The target was a flavodoxin domain-containing protein from Methanobrevibacter.

Target sequence: MRTLIIYDKINSNAENLSKEILDNINCEFKRAFPVKKAKDTCLLKYDFIILGGSIKRGNIPGNLKRYVKRNIKTLKGKNFALFIICYDREKVDKYFYKSFSKELVSASYTKKYFLERNKSGIFNNKNKMDSDEIKKLNKKNVKELINEINEMNDNFKNHNN

Starting minibinder sequence: MSLEEALKSPEFRAVMAEVVEAIQGEEVDEDDPMTEEELRDLIADLYADEENMRALFEMLREAMPDMDEEELVEGFREVYLEKRAEDRRLLQ

Modelled complex:
């Protein structure tokens, strides 16, 4: 299965997560690019797409959001996964719908969220988790995502053999 | 100060940008200022937590000592209720 990860920008948590996913999926052909380097035609070369970024001001970054929006028909014709990195666990569904639309979220094979701590400490969210709880949640969620992609790859091999 | 006046106020917008920068750890780019929709989303988020409202209004009192705080808080409540209803429709 040819797998592509598109993340928001270089030197980001989404890039680090994309590299971790890339290193642990069993796909024979796999790539990860920041959205700035992803042409629309890149989607045509891959069987499975992963899209993800950090939530800033209630959405994924604007360049990734625009990329997703102009490619929505192509993405709906493929198997794909979504991820977000955010500060407020209680708003995860809102973040997905605002960032990717309800249409694309509903069509996704799977979606995962990952948490970051608020940098300030002055302004907090209602559902604080300590650093260890965040680490456990993120580790569980990335493991689940990797397992789901590997399951898709195994199914893909069976249908194409 | 009414909410509509605040949303156009450079002083109010500067405080709200500082709040976003404190939360996300990145500056708001001058070439990509917060939209009115983004400001309303942040207002709704802050209103939902008494500690956040207290911290915000400490900053607003320093930046805008003559503002009518009660009027602005009433505007915040209205935004919160609107956004809560919108979110319920979105998540159904």

All structures and changes in binding described here were predicted by computation, and none was checked by experiment.

## Variant 1: positions 34, 41 and 51

The binder received phenylalanine in place of both Met34 and Asp41, and aspartate in place of Glu51. The combination was computed to be strongly unfavorable. Met34 had rested against target Arg57, Asp41 had formed a salt bridge with target Lys98, and Glu51 had only grazed target Asn124. Phenylalanine could not supply that bridge, but with no reliable binding mode predicted, the cause remained uncertain.

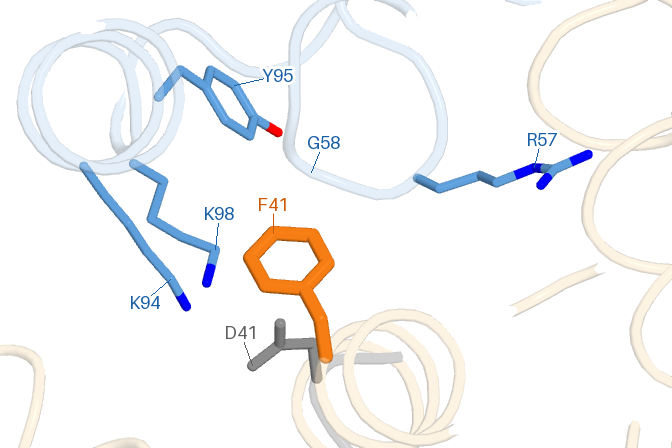
Phenylalanine in place of Asp41 near target Lys94 and Lys98, with the old side chain gray, the new one orange and target residues blue. Throughout, dashed lines are the polar contacts of just the one model drawn; the text counts only contacts that most of the models share.

## Variant 2: position 41

Proline in place of Asp41 came out far behind in the prediction, with no dependable placement on the target. It removed the charge facing target Lys98 and probably also distorted the binder's third helix, since proline lacks the backbone hydrogen that helical bonding requires.

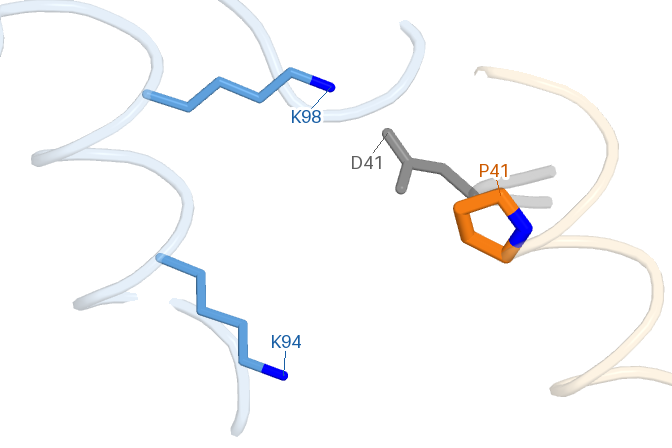
Proline in place of Asp41, with target Lys94 and Lys98.

## Variant 3: position 56

Valine in place of Leu56 left the prediction essentially unchanged. Both side chains, in the fourth helix, only brushed target Phe123, so shortening the leucine presumably cost little. Binder Ala22 gained contact with that ring, but the starting design remained the current lead.

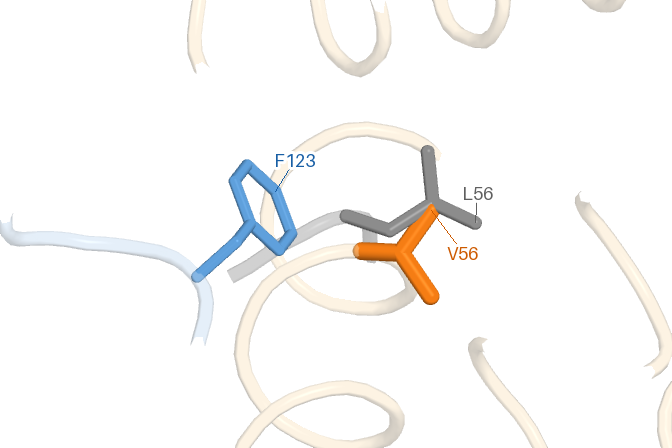
Valine in place of Leu56, with target Phe123.

## Variant 4: positions 23, 37, 59 and 90

With leucine in place of Ile23, arginine in place of Glu37, alanine in place of Met59 and phenylalanine in place of Leu90, the modelled interface deteriorated sharply. Ile23 had lain against target Tyr87 and Phe123, Met59 against Phe123, and Leu90 against Tyr97, while Glu37 had paired with target Lys98. The complex could not be modelled reliably, leaving charge reversal and altered packing as possible causes.

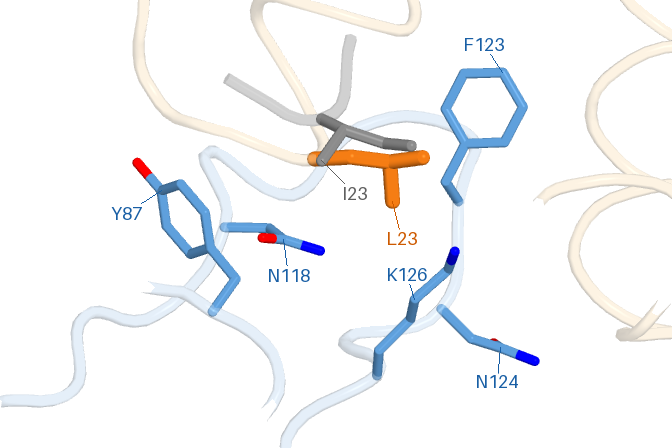
Leucine in place of Ile23, with target Tyr87 and Phe123.

## Variant 5: positions 26, 38 and 48

Glutamine in place of Glu26, aspartate in place of Glu38 and proline in place of Ala48 produced a predicted loss. Glu26, in a loop, had formed salt bridges with target Lys9 and Lys56, and Glu38 with Arg57; Ala48 had merely skimmed target Lys126. No clear binding mode emerged. Neutralizing one acid, shortening another or putting proline in a helix could each have contributed.

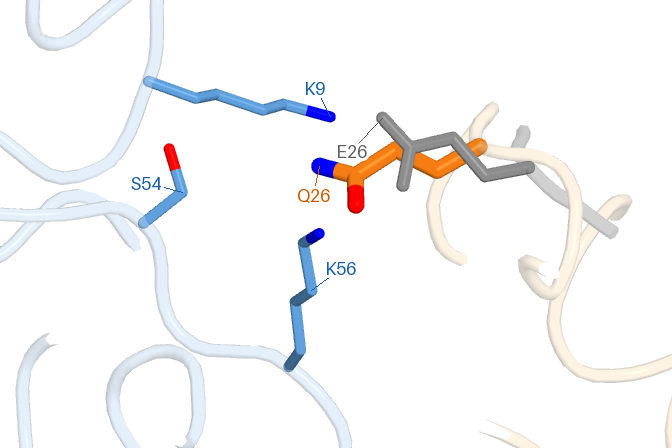
Glutamine in place of Glu26, with target Lys9 and Lys56.

## Variant 6: positions 19, 37, 90 and 91

This variant carried alanine in place of both Val19 and Leu91, tryptophan in place of Glu37 and asparagine in place of Leu90. It was heavily disfavored by the calculation, and its placement was uncertain. Val19 had met target Phe123, and both leucines had covered target Tyr97. Removing this nonpolar surface along with the bridge from Glu37 to target Lys98 may have undermined several anchors at once.

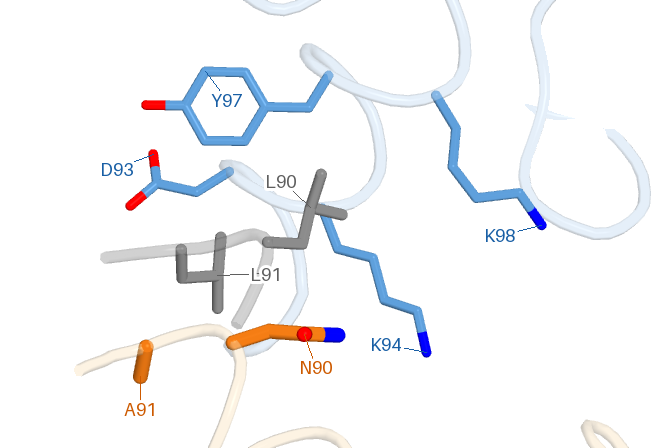
Asparagine in place of Leu90 and alanine in place of Leu91, with target Asp93 and Tyr97.

## Variant 7: positions 23, 48 and 49

Alanine in place of Ile23, proline in place of Ala48 and threonine in place of Asp49 came out behind in the prediction. Ala23 kept only glancing contacts where isoleucine had fitted against target Tyr87 and Phe123, suggesting that a methyl group was too small. Positions 48 and 49 also lost their faint contacts around target Lys126.

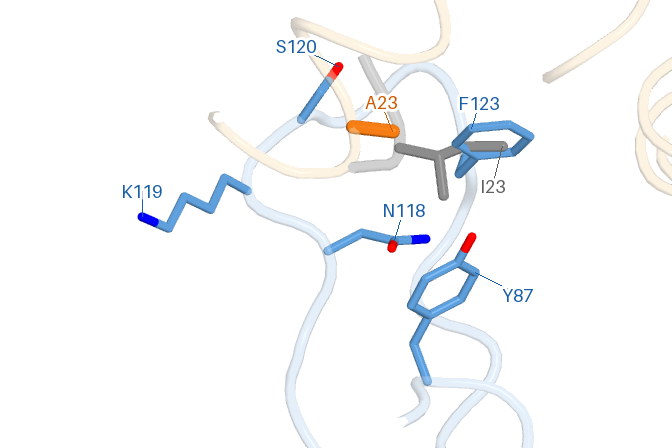
Alanine in place of Ile23, with target Tyr87 and Phe123.

## Variant 8: positions 23, 25 and 38

Histidine in place of Ile23, aspartate in place of Gly25 and tyrosine in place of Glu38 brought a large predicted loss. The substitutions put a polar ring at a hydrophobic contact, restricted a flexible loop position near target Lys119 and removed an acid paired with target Arg57. Without a trustworthy model of the complex, their effects could not be separated.

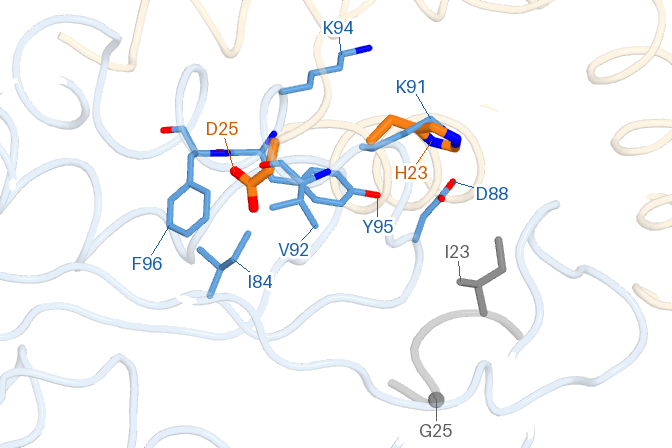
Histidine in place of Ile23 and aspartate in place of Gly25, laid onto the earlier design's pose, with target Asp88, Lys91 and Tyr95.

## Variant 9: positions 20, 22 and 24

With glutamine in place of Val20, glutamate in place of Ala22 and aspartate in place of Gln24, all in the second helix, the modelled interface improved. This variant became the current lead.

Gln20 stayed against target Arg57, and Glu22 traded a backbone hydrogen bond with target Ser120 for packing on Phe123. Where Gln24 had engaged target Lys56 and Tyr87, Asp24 hydrogen-bonded to Lys56 and the Arg57 backbone. Binder Pro33 gained a backbone hydrogen bond to Arg57, although Glu26 lost its bridge to Lys56. Extra negative charge plausibly suited this basic surface, but no substitution was tested alone.

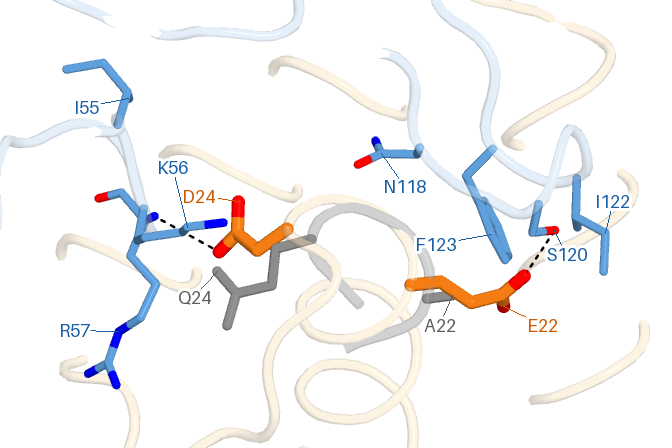
Aspartate in place of Gln24 and glutamate in place of Ala22, with target Lys56, Arg57 and Phe123.

## Variant 10: position 56

Phenylalanine in place of Leu56 was computed to be favorable and was carried forward. The larger ring packed against target Phe123, which leucine and valine had scarcely reached. That added contact probably outweighed the loss of a backbone hydrogen bond between binder Gln92 and target Lys102.

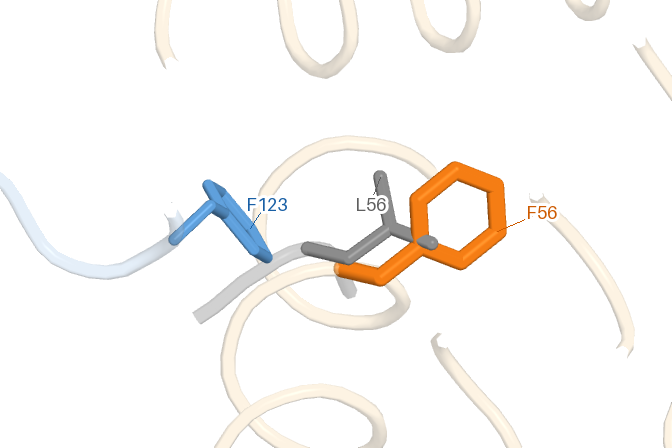
Phenylalanine in place of Leu56, with target Phe123.

## Variant 11: position 45

Tyrosine in place of Asp45 was disfavored by the calculation. It hydrogen-bonded to the backbone of target Phe123 and leaned on Lys126, but gave up the aspartate's salt bridge with target Lys91. The charge pair was apparently worth more than the new contacts.

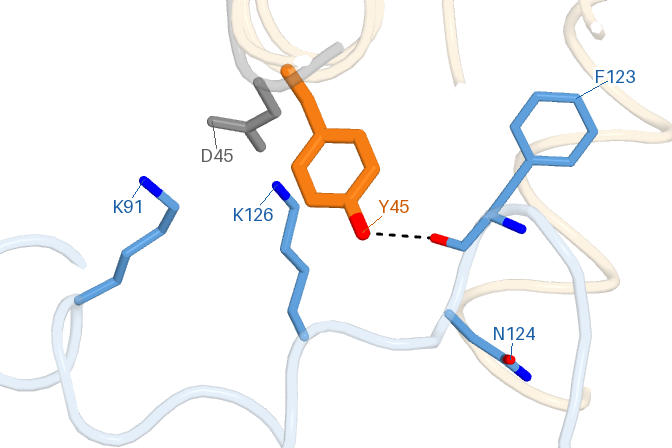
Tyrosine in place of Asp45, with target Lys91, Phe123 and Lys126.

## Variant 12: positions 26, 56 and 57

Aspartate in place of Glu26, with leucine in place of both Phe56 and Phe57, came out far behind the current lead in the prediction. The shorter acid touched target Lys56 but no longer bridged to Lys9. Leu56 again barely reached target Phe123, and binder Ala55 lost contact with target Ile122. Position 57 made no stable target contact either way, so any effect there was probably indirect.

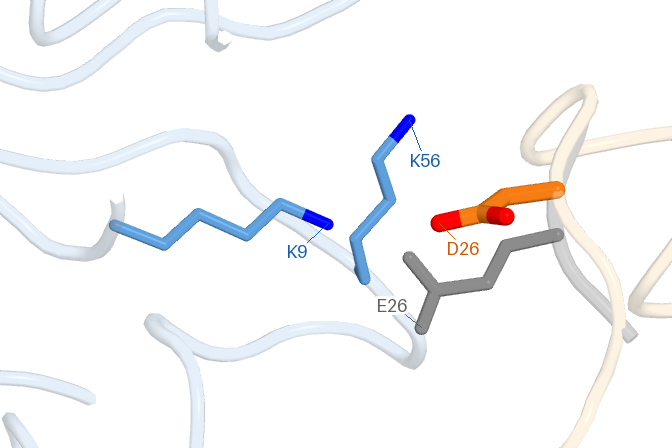
Aspartate in place of Glu26, with target Lys9 and Lys56.

## Variant 13: positions 35, 37 and 38

Tryptophan in place of Thr35, isoleucine in place of Glu37 and glutamine in place of Glu38 were together computed to be very unfavorable. Thr35 had only grazed target Arg57, whereas the glutamates had paired with target Lys98 and Arg57. Losing both charges was a plausible cause, though no binding mode was convincing enough to show it.

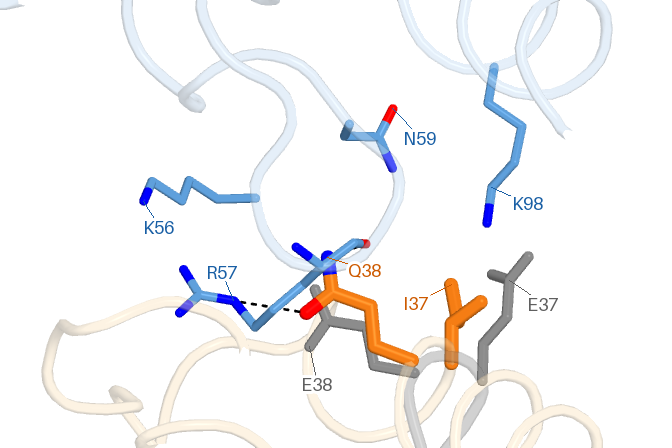
Glutamine in place of Glu38 and isoleucine in place of Glu37, with target Arg57 and Lys98.

## Variant 14: positions 4, 22, 23 and 83

Aspartate in place of both Glu4 and Glu22, with valine in place of both Ile23 and Lys83, yielded a predicted gain. The variant became the current lead.

Asp22 retained the packing on target Gly121 and Phe123 and the hydrogen bonds to the Ile122 and Phe123 backbone that Glu22 had made in the previous lead, losing only a bond to Asn124. Val23 kept contact with target Phe123 but not Tyr87, which now hydrogen-bonded to the backbone of binder Asp24. Gln92 regained its bond to target Lys102. Val83 removed a positive charge near target Lys94, possibly easing repulsion, while position 4 stayed out of contact. No single substitution could be credited.

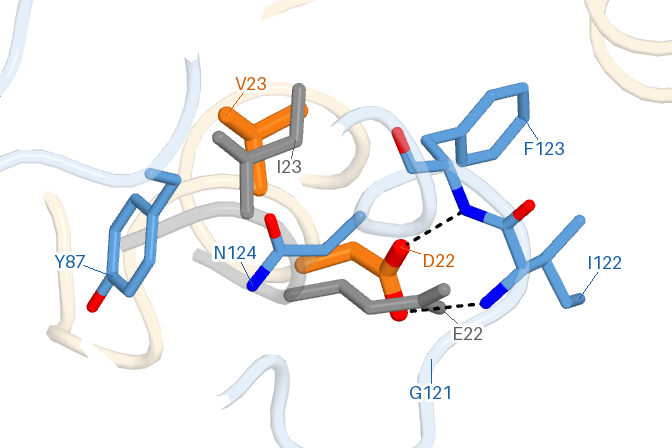
Aspartate in place of Glu22 and valine in place of Ile23, with target Tyr87, Ile122 and Phe123.

## Variant 15: positions 19, 24, 37 and 77

The modelled interface deteriorated greatly with alanine in place of Val19, glutamine in place of Asp24, aspartate in place of Glu37 and glycine in place of Arg77. Ala19 still met target Phe123, but Gln24 lost the hydrogen bonds to target Lys56, Arg57 and Tyr87. Asp37 no longer reached target Lys98, and Glu26 shifted from target Lys9 to Arg57. Gly77, away from the interface, may have loosened the fifth helix.

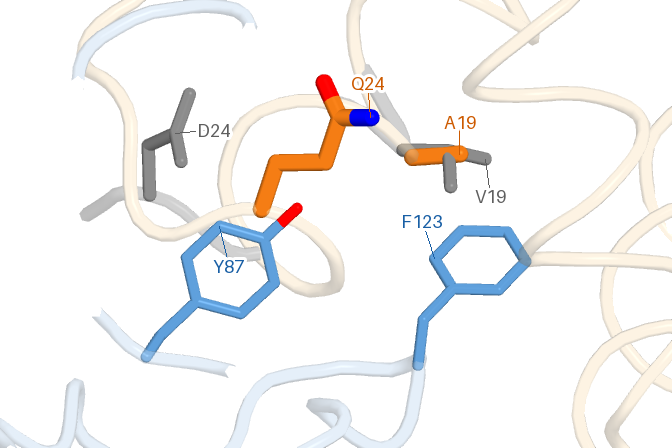
Glutamine in place of Asp24 and alanine in place of Val19, with the old binder laid onto the new pose beside target Tyr87 and Phe123.

## Variant 16: positions 24, 38, 46 and 87

A large predicted loss followed from alanine in place of Asp24, lysine in place of Glu38, valine in place of Leu46 and threonine in place of Asp87. The acids had engaged target Lys56, Arg57 and Lys94, and Leu46 had bordered target Phe123. The variant had no reliable docked position; stripping negative charge from so basic an interface was a likely contributor.

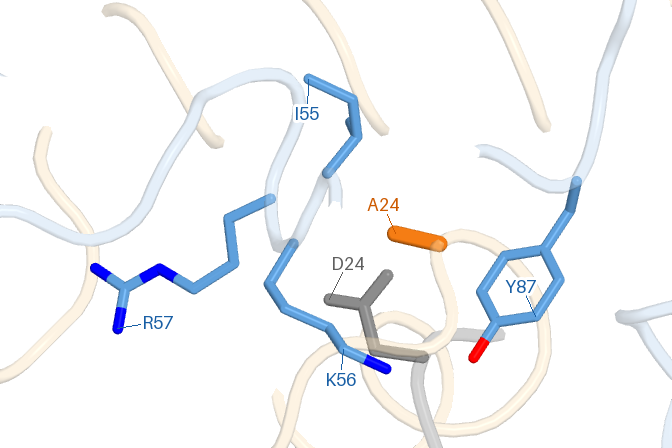
Alanine in place of Asp24, laid onto the earlier design's pose, with target Lys56, Arg57 and Tyr87.

## Variant 17: positions 19, 22 and 24

Isoleucine in place of Val19, alanine in place of Asp22 and tyrosine in place of Asp24 were strongly disfavored by the calculation. Ile19 and Ala22 both touched target Phe123, but alanine lost the hydrogen bonds to the Ile122 and Phe123 backbone. Tyr24 spread across target Lys56, Arg57 and Tyr87, keeping only the hydrogen bond to Arg57. Elsewhere, contacts were both gained and lost. Broader packing apparently failed to compensate for two missing acids.

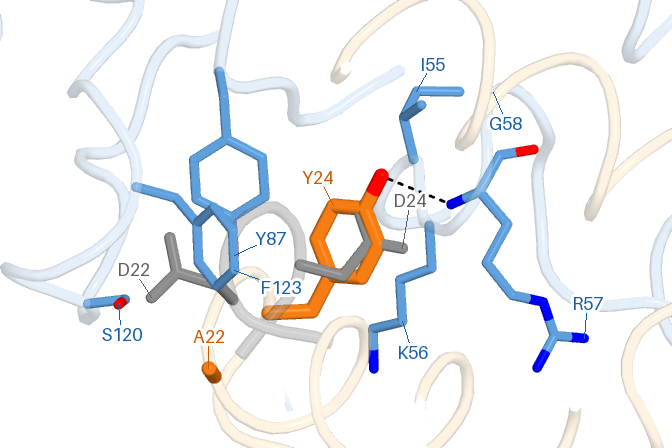
Tyrosine in place of Asp24 and alanine in place of Asp22, with target Lys56, Arg57, Tyr87 and Phe123.

## Variant 18: position 90

Lysine in place of Leu90 came out behind in the prediction. Leucine had packed on target Tyr97 and made a backbone hydrogen bond to Lys102, whereas lysine hardly touched either. A positive charge probably fitted poorly at an aromatic patch ringed by lysines.

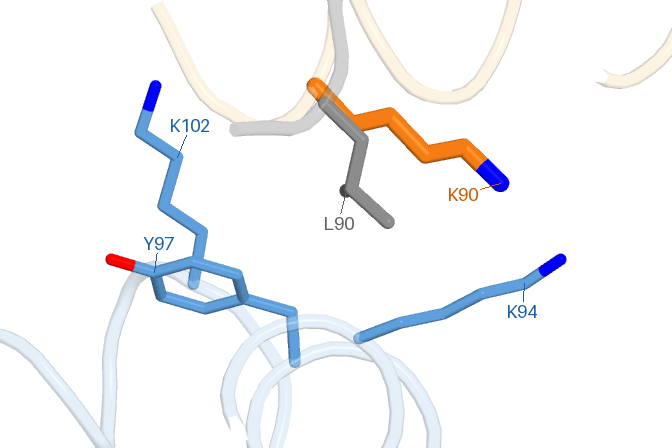
Lysine in place of Leu90, with target Lys94, Tyr97 and Lys102.

## What the predictions favored

Variant 14 was the best design overall, far ahead of the start in the prediction and with a confidently modelled interface. It carried Asp4, Gln20, Asp22, Val23, Asp24, Phe56 and Val83.

Final sequence: MSLDEALKSPEFRAVMAEVQEDVDGEEVDEDDPMTEEELRDLIADLYADEENMRAFFEMLREAMPDMDEEELVEGFREVYLEVRAEDRRLLQ

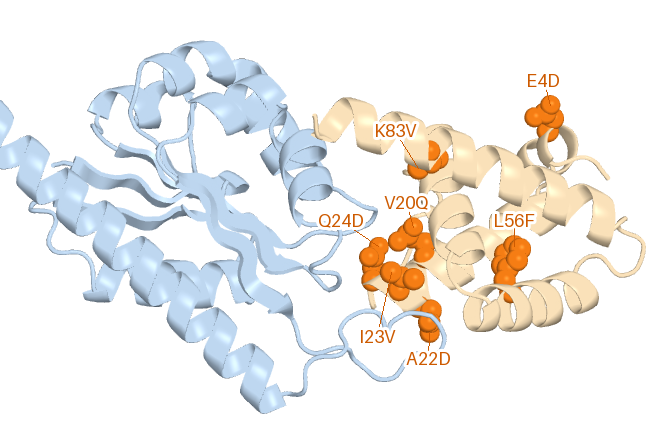
The final complex, with the target pale blue, the binder pale orange and side chains that differ from the start as orange spheres.

The predictions favored nonpolar cover for two target aromatics. Binder Val19, Val23, Leu46, Ala55 and Met59 surrounded Phe123, while Leu90 and Leu91 covered Tyr97. Phenylalanine at position 56 gave a predicted gain on its own, although its packing on Phe123 was not evident in the final model.

Around these patches, the calculation favored acids facing the target's basic residues: Glu26 for Lys9, Asp32 and Glu38 for Arg57, Glu37 and Asp41 for Lys98, Asp41 and Asp87 for Lys94, Asp45 for Lys91, and Asp49 for Lys126. Aspartates at positions 22 and 24 added hydrogen bonds to the backbone of target loops.

The clearest things to avoid, each computed to be unfavorable alone, were proline at helical position 41, tyrosine at 45 and lysine at 90. Combined substitutions also suggested, less certainly, avoiding shorter or neutral side chains at Glu26, Glu37 and Glu38, and any loss of the acid at position 24.